The target is the head-to-tail stopper protein from Eubacteriales.

Target sequence: MLGADKTVTITHFGYDSDTDTDVEITRTLRGCSWYGKNKASAGATGLHPVRVYQCRIPEEAVSGSPLEIATGDKITCGDITATVLDWHDNRGRPSPHWYVEAS

Starting nanobody (VHH) binder, numbered sequentially along the chain: QVQLVESGGGSVQAGGSLRLSCAASGSILSDGTMAWFRQAPGKGREGVAVIATSPRYSDAVKGRFTISQDNAKNTLYLQMNSLKPEDTAMYYCAAVPEIIKGLGPDNEKYYDYWGQGTQVTVSS

Co-folded model of the target and the binder:
């Protein structure tokens, strides 16, 4: 798979009420694909580009606890950090993966 | 899949020292959070020490125990000094494949992988 050699992290902040502590949880995911592209978005003055990143996370990148992805999480590849906008569980497909879209 | 194997347990007189080791597989030391737990007979399992970005300790062991890791050997350590009879327990290495910054030592629910344990017995 083209570009399926990227290491990506997903980070979210949480609060653990059992221990009354703020926590920052970062999952490292290897073997991902990562693509950036411009998408047209409608605005008041017409169409304009919005930078969007698309990431596929292979099932093999996840061990132990299930991968949790939420809108608003941070996703990082190299020097680029984006905010998760949408995601899909594609583990029923021939190449099982999660799909993530971020900007 | 992560495998954890503890070693270094044994019997020691009060005031003595032991160093526990936990050999890990994969990239768990760099990508994850590792901890030591212990369980005395007839008691629940309790947190001893955790290392993610920095070490944190239970109040019972602060100043006496040191958690550390050697990424080249893929091994987690627990240096236990000034041992007391109440330190007698089965000691477990635990891991989760997430870096959890801010996590205290007594958070058993976060860990996916556990070793089989190594016995530490401290006699009077």
């Amino acid at each position: 798979m083209l570009g399926a050699d990227k290491t990506v992290t997903i980070t979210h902040f949480g609060y653990d009420s059992d221990t009354d502590t703020d926590v920052e949880i970062t999952r490292t995911l290897r073997g991902c694909s990562w693509y950036g592209k411009n998408k047209a978005s409608a605005g008041a003055t017409g169409l304009h580009p919005v930078r969007v990143y698309q990431c596929r996370i292979p099932e093999e990148a996840v061990s132990g606890s299930p991968l949790e992805i939420a809108t608003g999480d941070k996703i990082t590849c190299g020097d680029i950090t984006a905010t998760v906008l949408d995601w899909h569980d594609n583990r029923g497909r021939p190449s099982p993966h999660w799909y993530v879209e971020a900007s | 899949q992560v495998q954890l194997v503890e070693s270094g347990g044994g019997s020691v007189q009060a005031g003595g020292s032991l160093r526990l080791s936990c050999a890990a597989s994969g990239s768990i030391l760099s990508d994850g959070t590792m901890a030591w737990f212990r369980q005395a007979p007839g008691k629940g399992r309790e947190g001893v020490a955790v290392i993610a970005t920095s070490p944190r300790y239970s109040d019972a062991v602060k100043g006496r125990f040191t958690i550390s890791q050697d990424n080249a050997k893929n091994t987690l350590y627990l240096q236990m000094n000034s041992l007391k009879p109440e330190d007698t327990a089965m000691y477990y290495c635990a891991a989760v494949p997430e870096i959890i910054k801010g996590l205290g030592p007594d958070n058993e629910k976060y860990y996916d992988y556990w070793g089989q344990g190594t016995q530490v017995t401290v006699s009077s």

All structures and effects on binding described here are computed predictions, not measurements.

## Mutant 1: positions 102 and 107

The first mutant combines two CDR3 edits, G to R at position 102 and N to D at position 107. G102 only grazes target T21, D22 and V23, and N107 lies lightly against target D16 and T19. Under these edits, predicted affinity moves sharply downward from the baseline, meaning the best design so far, here the starting binder.

R102 merely brushes target D22, D107 brushes T19, and binder I100 loses its packing on target V23. Lost glycine flexibility or an added acid near target D16 could be responsible, but the two cannot be separated.

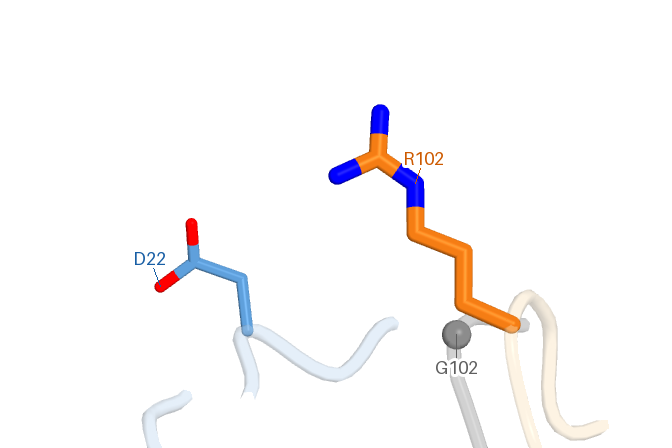
G to R at position 102 beside target D22, with the old side chain gray, the new one orange and target residues blue. Only one of the repeated predictions is pictured each time, with dashes for its possible hydrogen bonds; the description keeps to bonds found in a majority of the models.

## Mutant 2: position 31

The edit is D to E at position 31 in CDR1, where D31 rests on target T28 and forms a salt bridge with R30. In silico, this mutant's affinity is on par with the baseline. E31 keeps both contacts, suggesting that the site accommodates either length of acid.

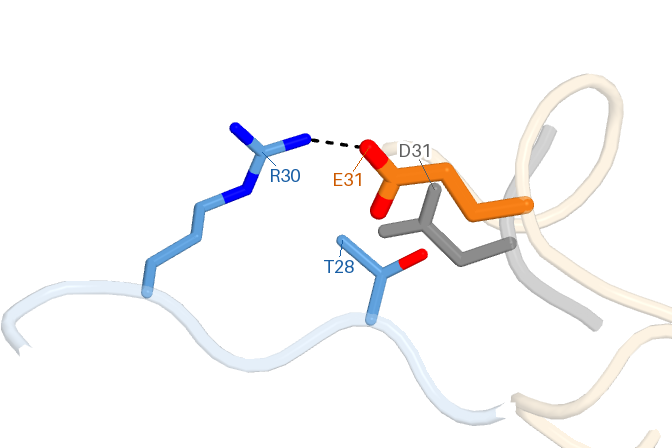
D to E at position 31, with target T28 and R30.

## Mutant 3: position 98

This mutant has E to L at position 98 in CDR3. E98 packs against target I25 and R27 and pairs with the charge of R27. If leucine is engineered here, the target is predicted to find the binder an essentially unchanged partner. L98 keeps the packing without the salt bridge, so the charge appears dispensable, perhaps because nonpolar contact compensates.

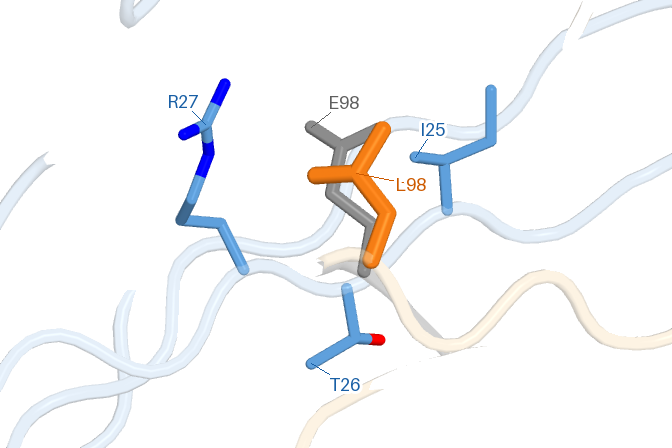
E to L at position 98, with target I25, T26 and R27.

## Mutant 4: position 103

The edit is L to F at position 103, a CDR3 residue in marginal contact with target V23. Under this edit, computed affinity moves downward. F103 packs on V23, while binder I100 ceases to do so. The ring may be displacing a neighbor instead of adding to the interface.

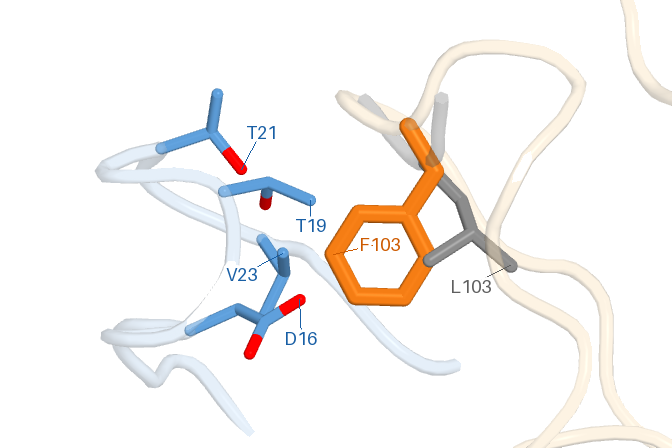
L to F at position 103, with target D16, T19, T21 and V23.

## Mutant 5: position 97

Here the edit is P to R at position 97 in CDR3, where P97 makes only glancing contact with target R27 and S63. In silico, affinity is level with the baseline. R97 gains a hydrogen bond to target S63, but binder D112 loses its packing on target S65, and the two changes plausibly cancel.

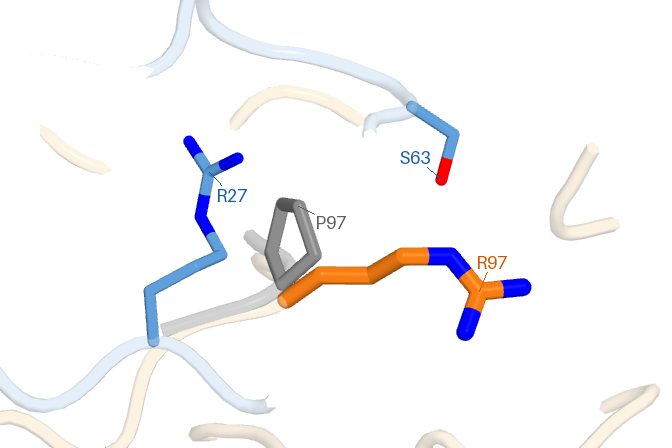
P to R at position 97, with target R27 and S63.

## Mutant 6: position 106

This mutant carries D to Y at position 106, a CDR3 residue that scarcely reaches target T19. With tyrosine installed, the target is expected to find the binder neither tighter nor looser.

Y106 has no stable contact, yet its neighbors rearrange. Binder L103 settles on target T19 and T21, binder N107 hydrogen bonds to target D18, and binder I100 loses its packing on target V23. The loop seems to exchange one arrangement for a comparable one.

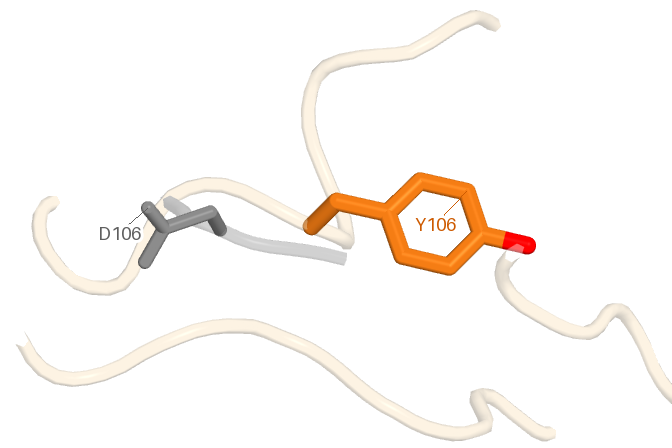
D to Y at position 106, with no target residue close enough to be drawn.

## Mutant 7: positions 99 and 110

Two CDR3 edits come together, I to Y at position 99 and Y to S at position 110. I99 shares a backbone hydrogen bond with T26 in a target strand, while Y110 packs on and hydrogen bonds to target D16. Under this pair, predicted affinity falls steeply.

The mutant cannot be placed reliably on the target, so its contacts are unknown. A bulky ring might disturb the backbone pairing, or serine might leave D16 uncovered, but neither edit is tested alone.

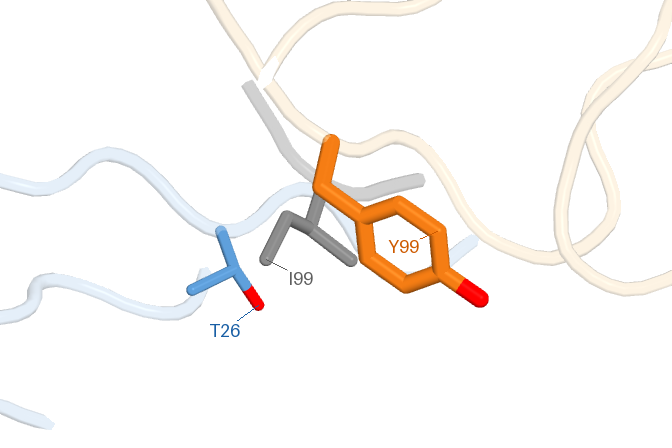
I to Y at position 99, with target T26.

## Mutant 8: position 101

The edit is K to Y at position 101 in CDR3. K101 lies against target E24, and their backbones are hydrogen bonded. In silico, affinity declines greatly relative to the baseline.

Y101 retains both interactions, so the contacts do not explain the result. One possibility is that lysine's positive charge complements this acidic stretch of the target even without a salt bridge.

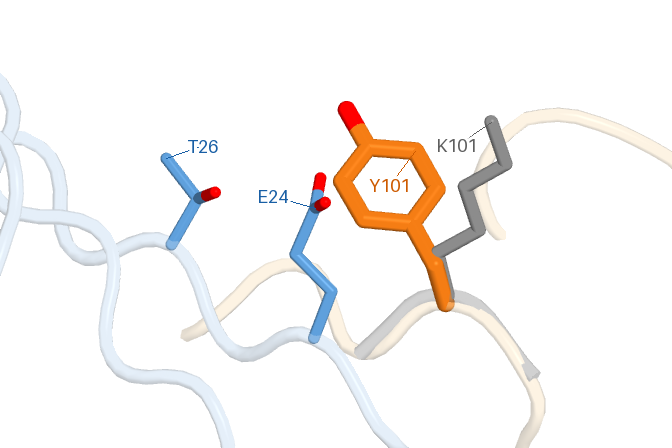
K to Y at position 101, with target E24 and T26.

## Mutant 9: position 97

This mutant has P to D at position 97, replacing the proline that skims target R27 and S63. If aspartate is introduced, the target is predicted to find the binder a tighter partner, and this mutant becomes the baseline.

D97 forms a salt bridge with target R27 and hydrogen bonds to both the backbone and side chain of S65. Binder D112 gives up its packing and backbone hydrogen bond at S65, and binder I100 again loses target V23. A short carboxylate linking the target's strand and loop apparently outweighs these losses, offering a charge match that arginine cannot.

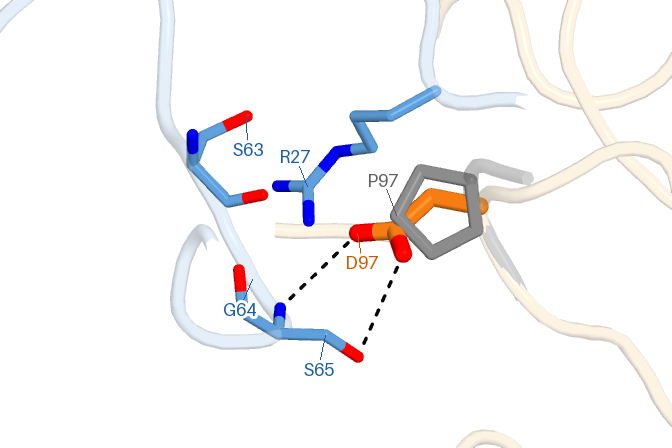
P to D at position 97, with target R27, S63, G64 and S65.

## Mutant 10: position 107

The edit is N to M at position 107, where the asparagine lightly touches target D16 and T19. Under this edit, modelled affinity drops far below the baseline. No dependable bound arrangement emerges, so any explanation is tentative, but a long nonpolar side chain may fit poorly beside these polar residues.

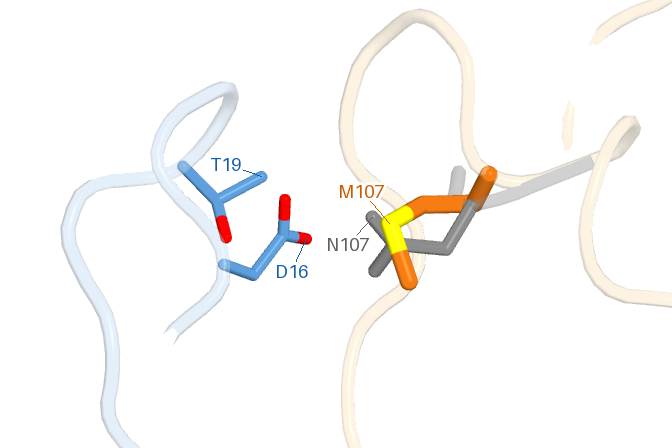
N to M at position 107, laid onto the baseline's pose, with target D16 and T19.

## Mutant 11: position 113

This mutant carries Y to T at position 113 in CDR3. Y113 hydrogen bonds to target S63 and G64 in the starting complex, but in the present baseline it only brushes the S63 to S65 loop. In silico, affinity matches the baseline. T113 makes no lasting contact, which suggests that the ring contributes little once binder D97 is present.

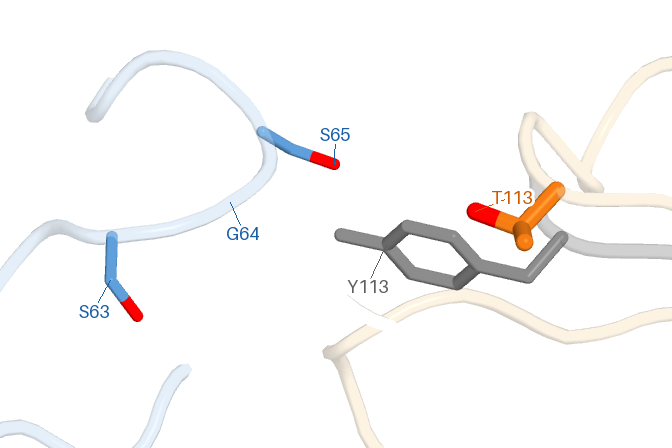
Y to T at position 113, with target S63, G64 and S65.

## Mutant 12: position 31

The edit is D to S at position 31, replacing the acid that sits on target T28 and pairs with R30. With serine in place, the target is expected to find the binder a looser partner.

S31 hydrogen bonds to R30 but loses the salt bridge and the T28 packing, and binder D97 loses one hydrogen bond to target S65. Since glutamate is tolerated here, negative charge is probably what R30 favors.

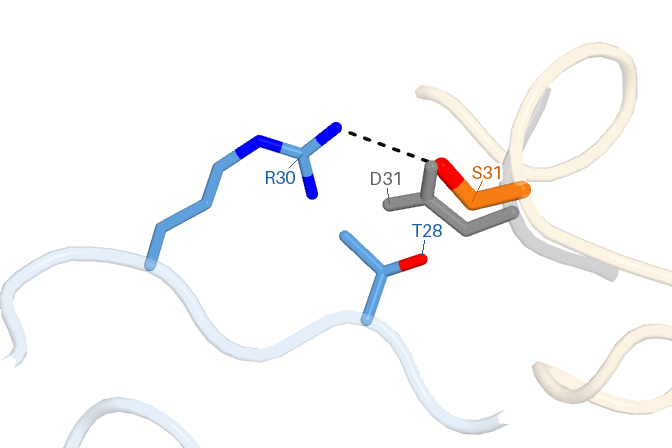
D to S at position 31, with target T28 and R30.

## Mutant 13: positions 104 and 107

This mutant joins G to H at position 104 with N to S at position 107, both in CDR3. G104 has no persistent target contact, and N107 grazes target D16 and T19. Under these edits, predicted affinity moves upward, and both pass into the baseline.

H104 packs on target T19, and S107 hydrogen bonds to D16 and T19. Binder I100 regains its packing on target V23, while binder Y110 loses its hydrogen bond to target D16. A small hydroxyl may suit this polar site better than methionine does, and histidine adds contact surface, but neither edit can be credited alone.

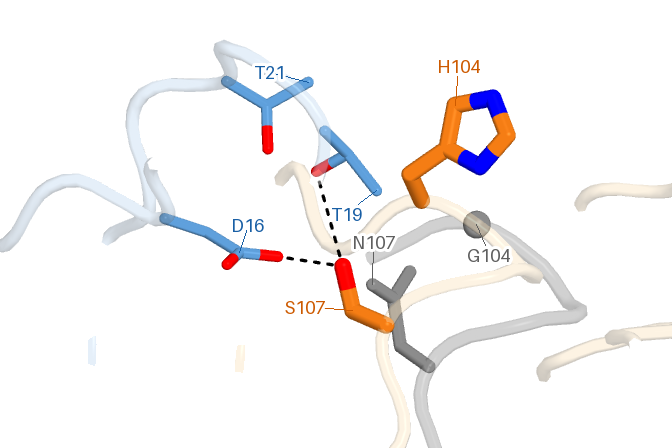
G to H at position 104 and N to S at position 107, with target D16, T19 and T21.

## Mutant 14: position 31

The edit D to E at position 31 is now made in the updated baseline, where D31 still packs on target T28 and pairs with R30. In silico, affinity is about the same as the baseline's. E31 again preserves both interactions, consistent with charge mattering more than length.

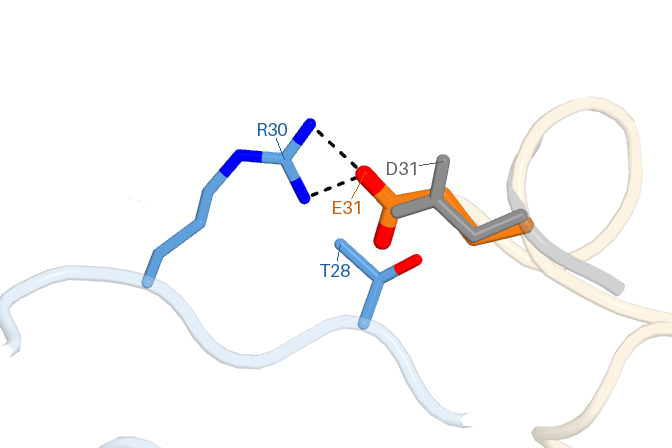
D to E at position 31 in the updated baseline, with target T28 and R30.

## Mutant 15: position 112

This mutant has D to I at position 112 in CDR3, where D112 retains only a hydrogen bond to target S65. If isoleucine is engineered here, the target is predicted to find the binder a tighter partner, and the edit is carried forward.

I112 packs on target G64, while binder S107 loses its hydrogen bond to target T19. With binder D97 already engaging S65, a second acid may be redundant or repulsive, whereas a nonpolar side chain can cover the backbone that glycine leaves exposed.

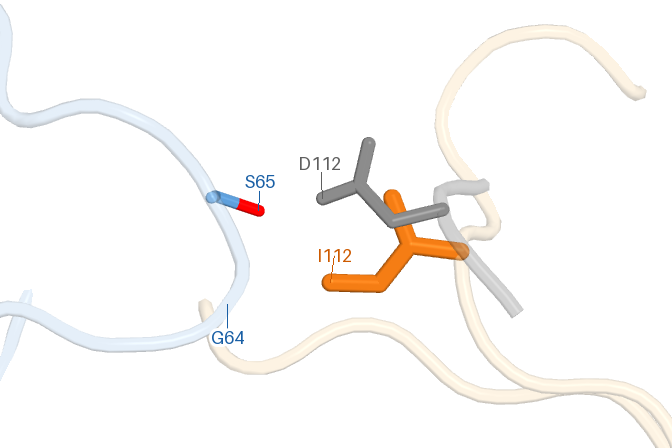
D to I at position 112, with target G64 and S65.

## Mutant 16: position 100

The edit is I to Q at position 100, a CDR3 residue that packs on target V23 and I25. Under this edit, computed affinity moves far downward.

Q100 only skims target V23, E24 and I25, and a restored hydrogen bond from binder S107 to target T19 does not compensate. A polar amide is probably a poor cover for this hydrophobic patch. Because the V23 contact also lapses in mutants 6 and 9 without a predicted penalty, packing on I25 may matter more.

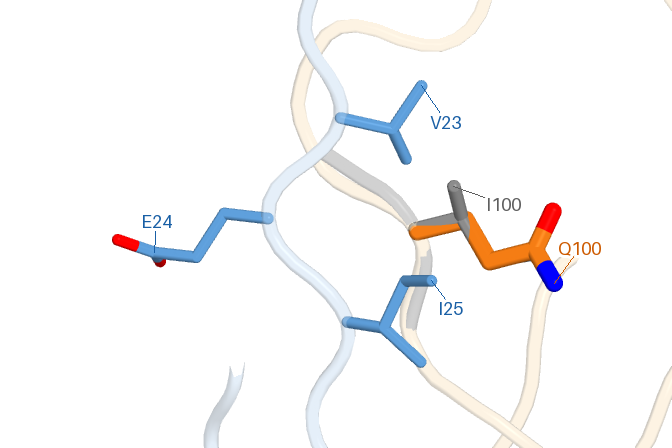
I to Q at position 100, with target V23, E24 and I25.

## Mutant 17: position 97

This mutant carries D to W at position 97. D97 pairs with target R27 and both packs on and hydrogen bonds to S65. In silico, affinity declines relative to the baseline.

W97 lies against target R27 and G64, binder E98 gains packing on target T26, and binder I112 loses its contact with G64. The indole seems to crowd out the isoleucine without replacing the aspartate's polar interactions.

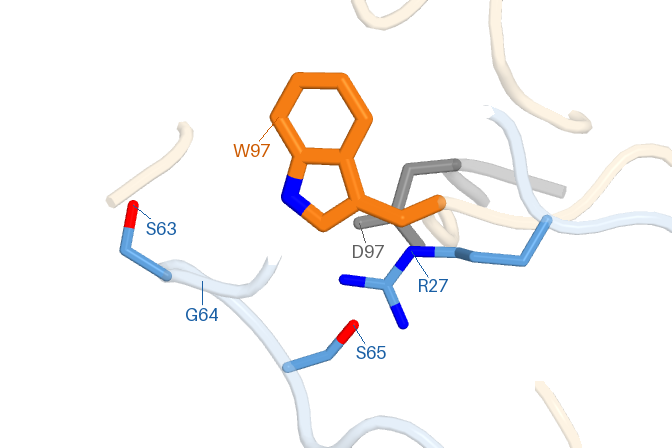
D to W at position 97, with target R27, S63, G64 and S65.

## What the target favors

The best design overall is mutant 15, which carries P to D at position 97, G to H at position 104, N to S at position 107 and D to I at position 112. Its interface is modelled with confidence, and its predicted binding is far better than the starting binder's.

Final sequence: QVQLVESGGGSVQAGGSLRLSCAASGSILSDGTMAWFRQAPGKGREGVAVIATSPRYSDAVKGRFTISQDNAKNTLYLQMNSLKPEDTAMYYCAAVDEIIKGLHPDSEKYYIYWGQGTQVTVSS

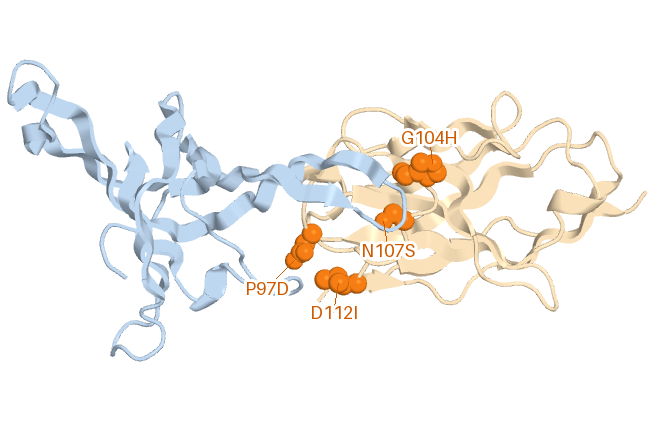
The whole final complex, with the target pale blue, the binder pale orange and side chains that differ from the start as orange spheres.

The predictions favor a CDR3 that runs along the target strand, with binder I99 and K101 making backbone hydrogen bonds to target T26 and E24, and a hydrophobic residue at position 100 covering target V23 and I25. The target's arginines favor acids, with D or E at binder position 31 for R30, and D at 97 for R27 and neighboring S65. With D97 present, nonpolar I112 suits target G64. At the target's acidic end, binder K109 pairs with D16 and D18, although it is never varied, and Y110 rests on D16. Binder H104 and S107 are favored as a pair against target T19 and D16. Positions 98, 106 and 113 each tolerate the one replacement tried.

The predictions argue against a polar amide at binder position 100, serine at 31, methionine at 107, and aromatic replacements for D97, K101 or L103. They also disfavor R102 with D107 and Y99 with S110, though only as pairs.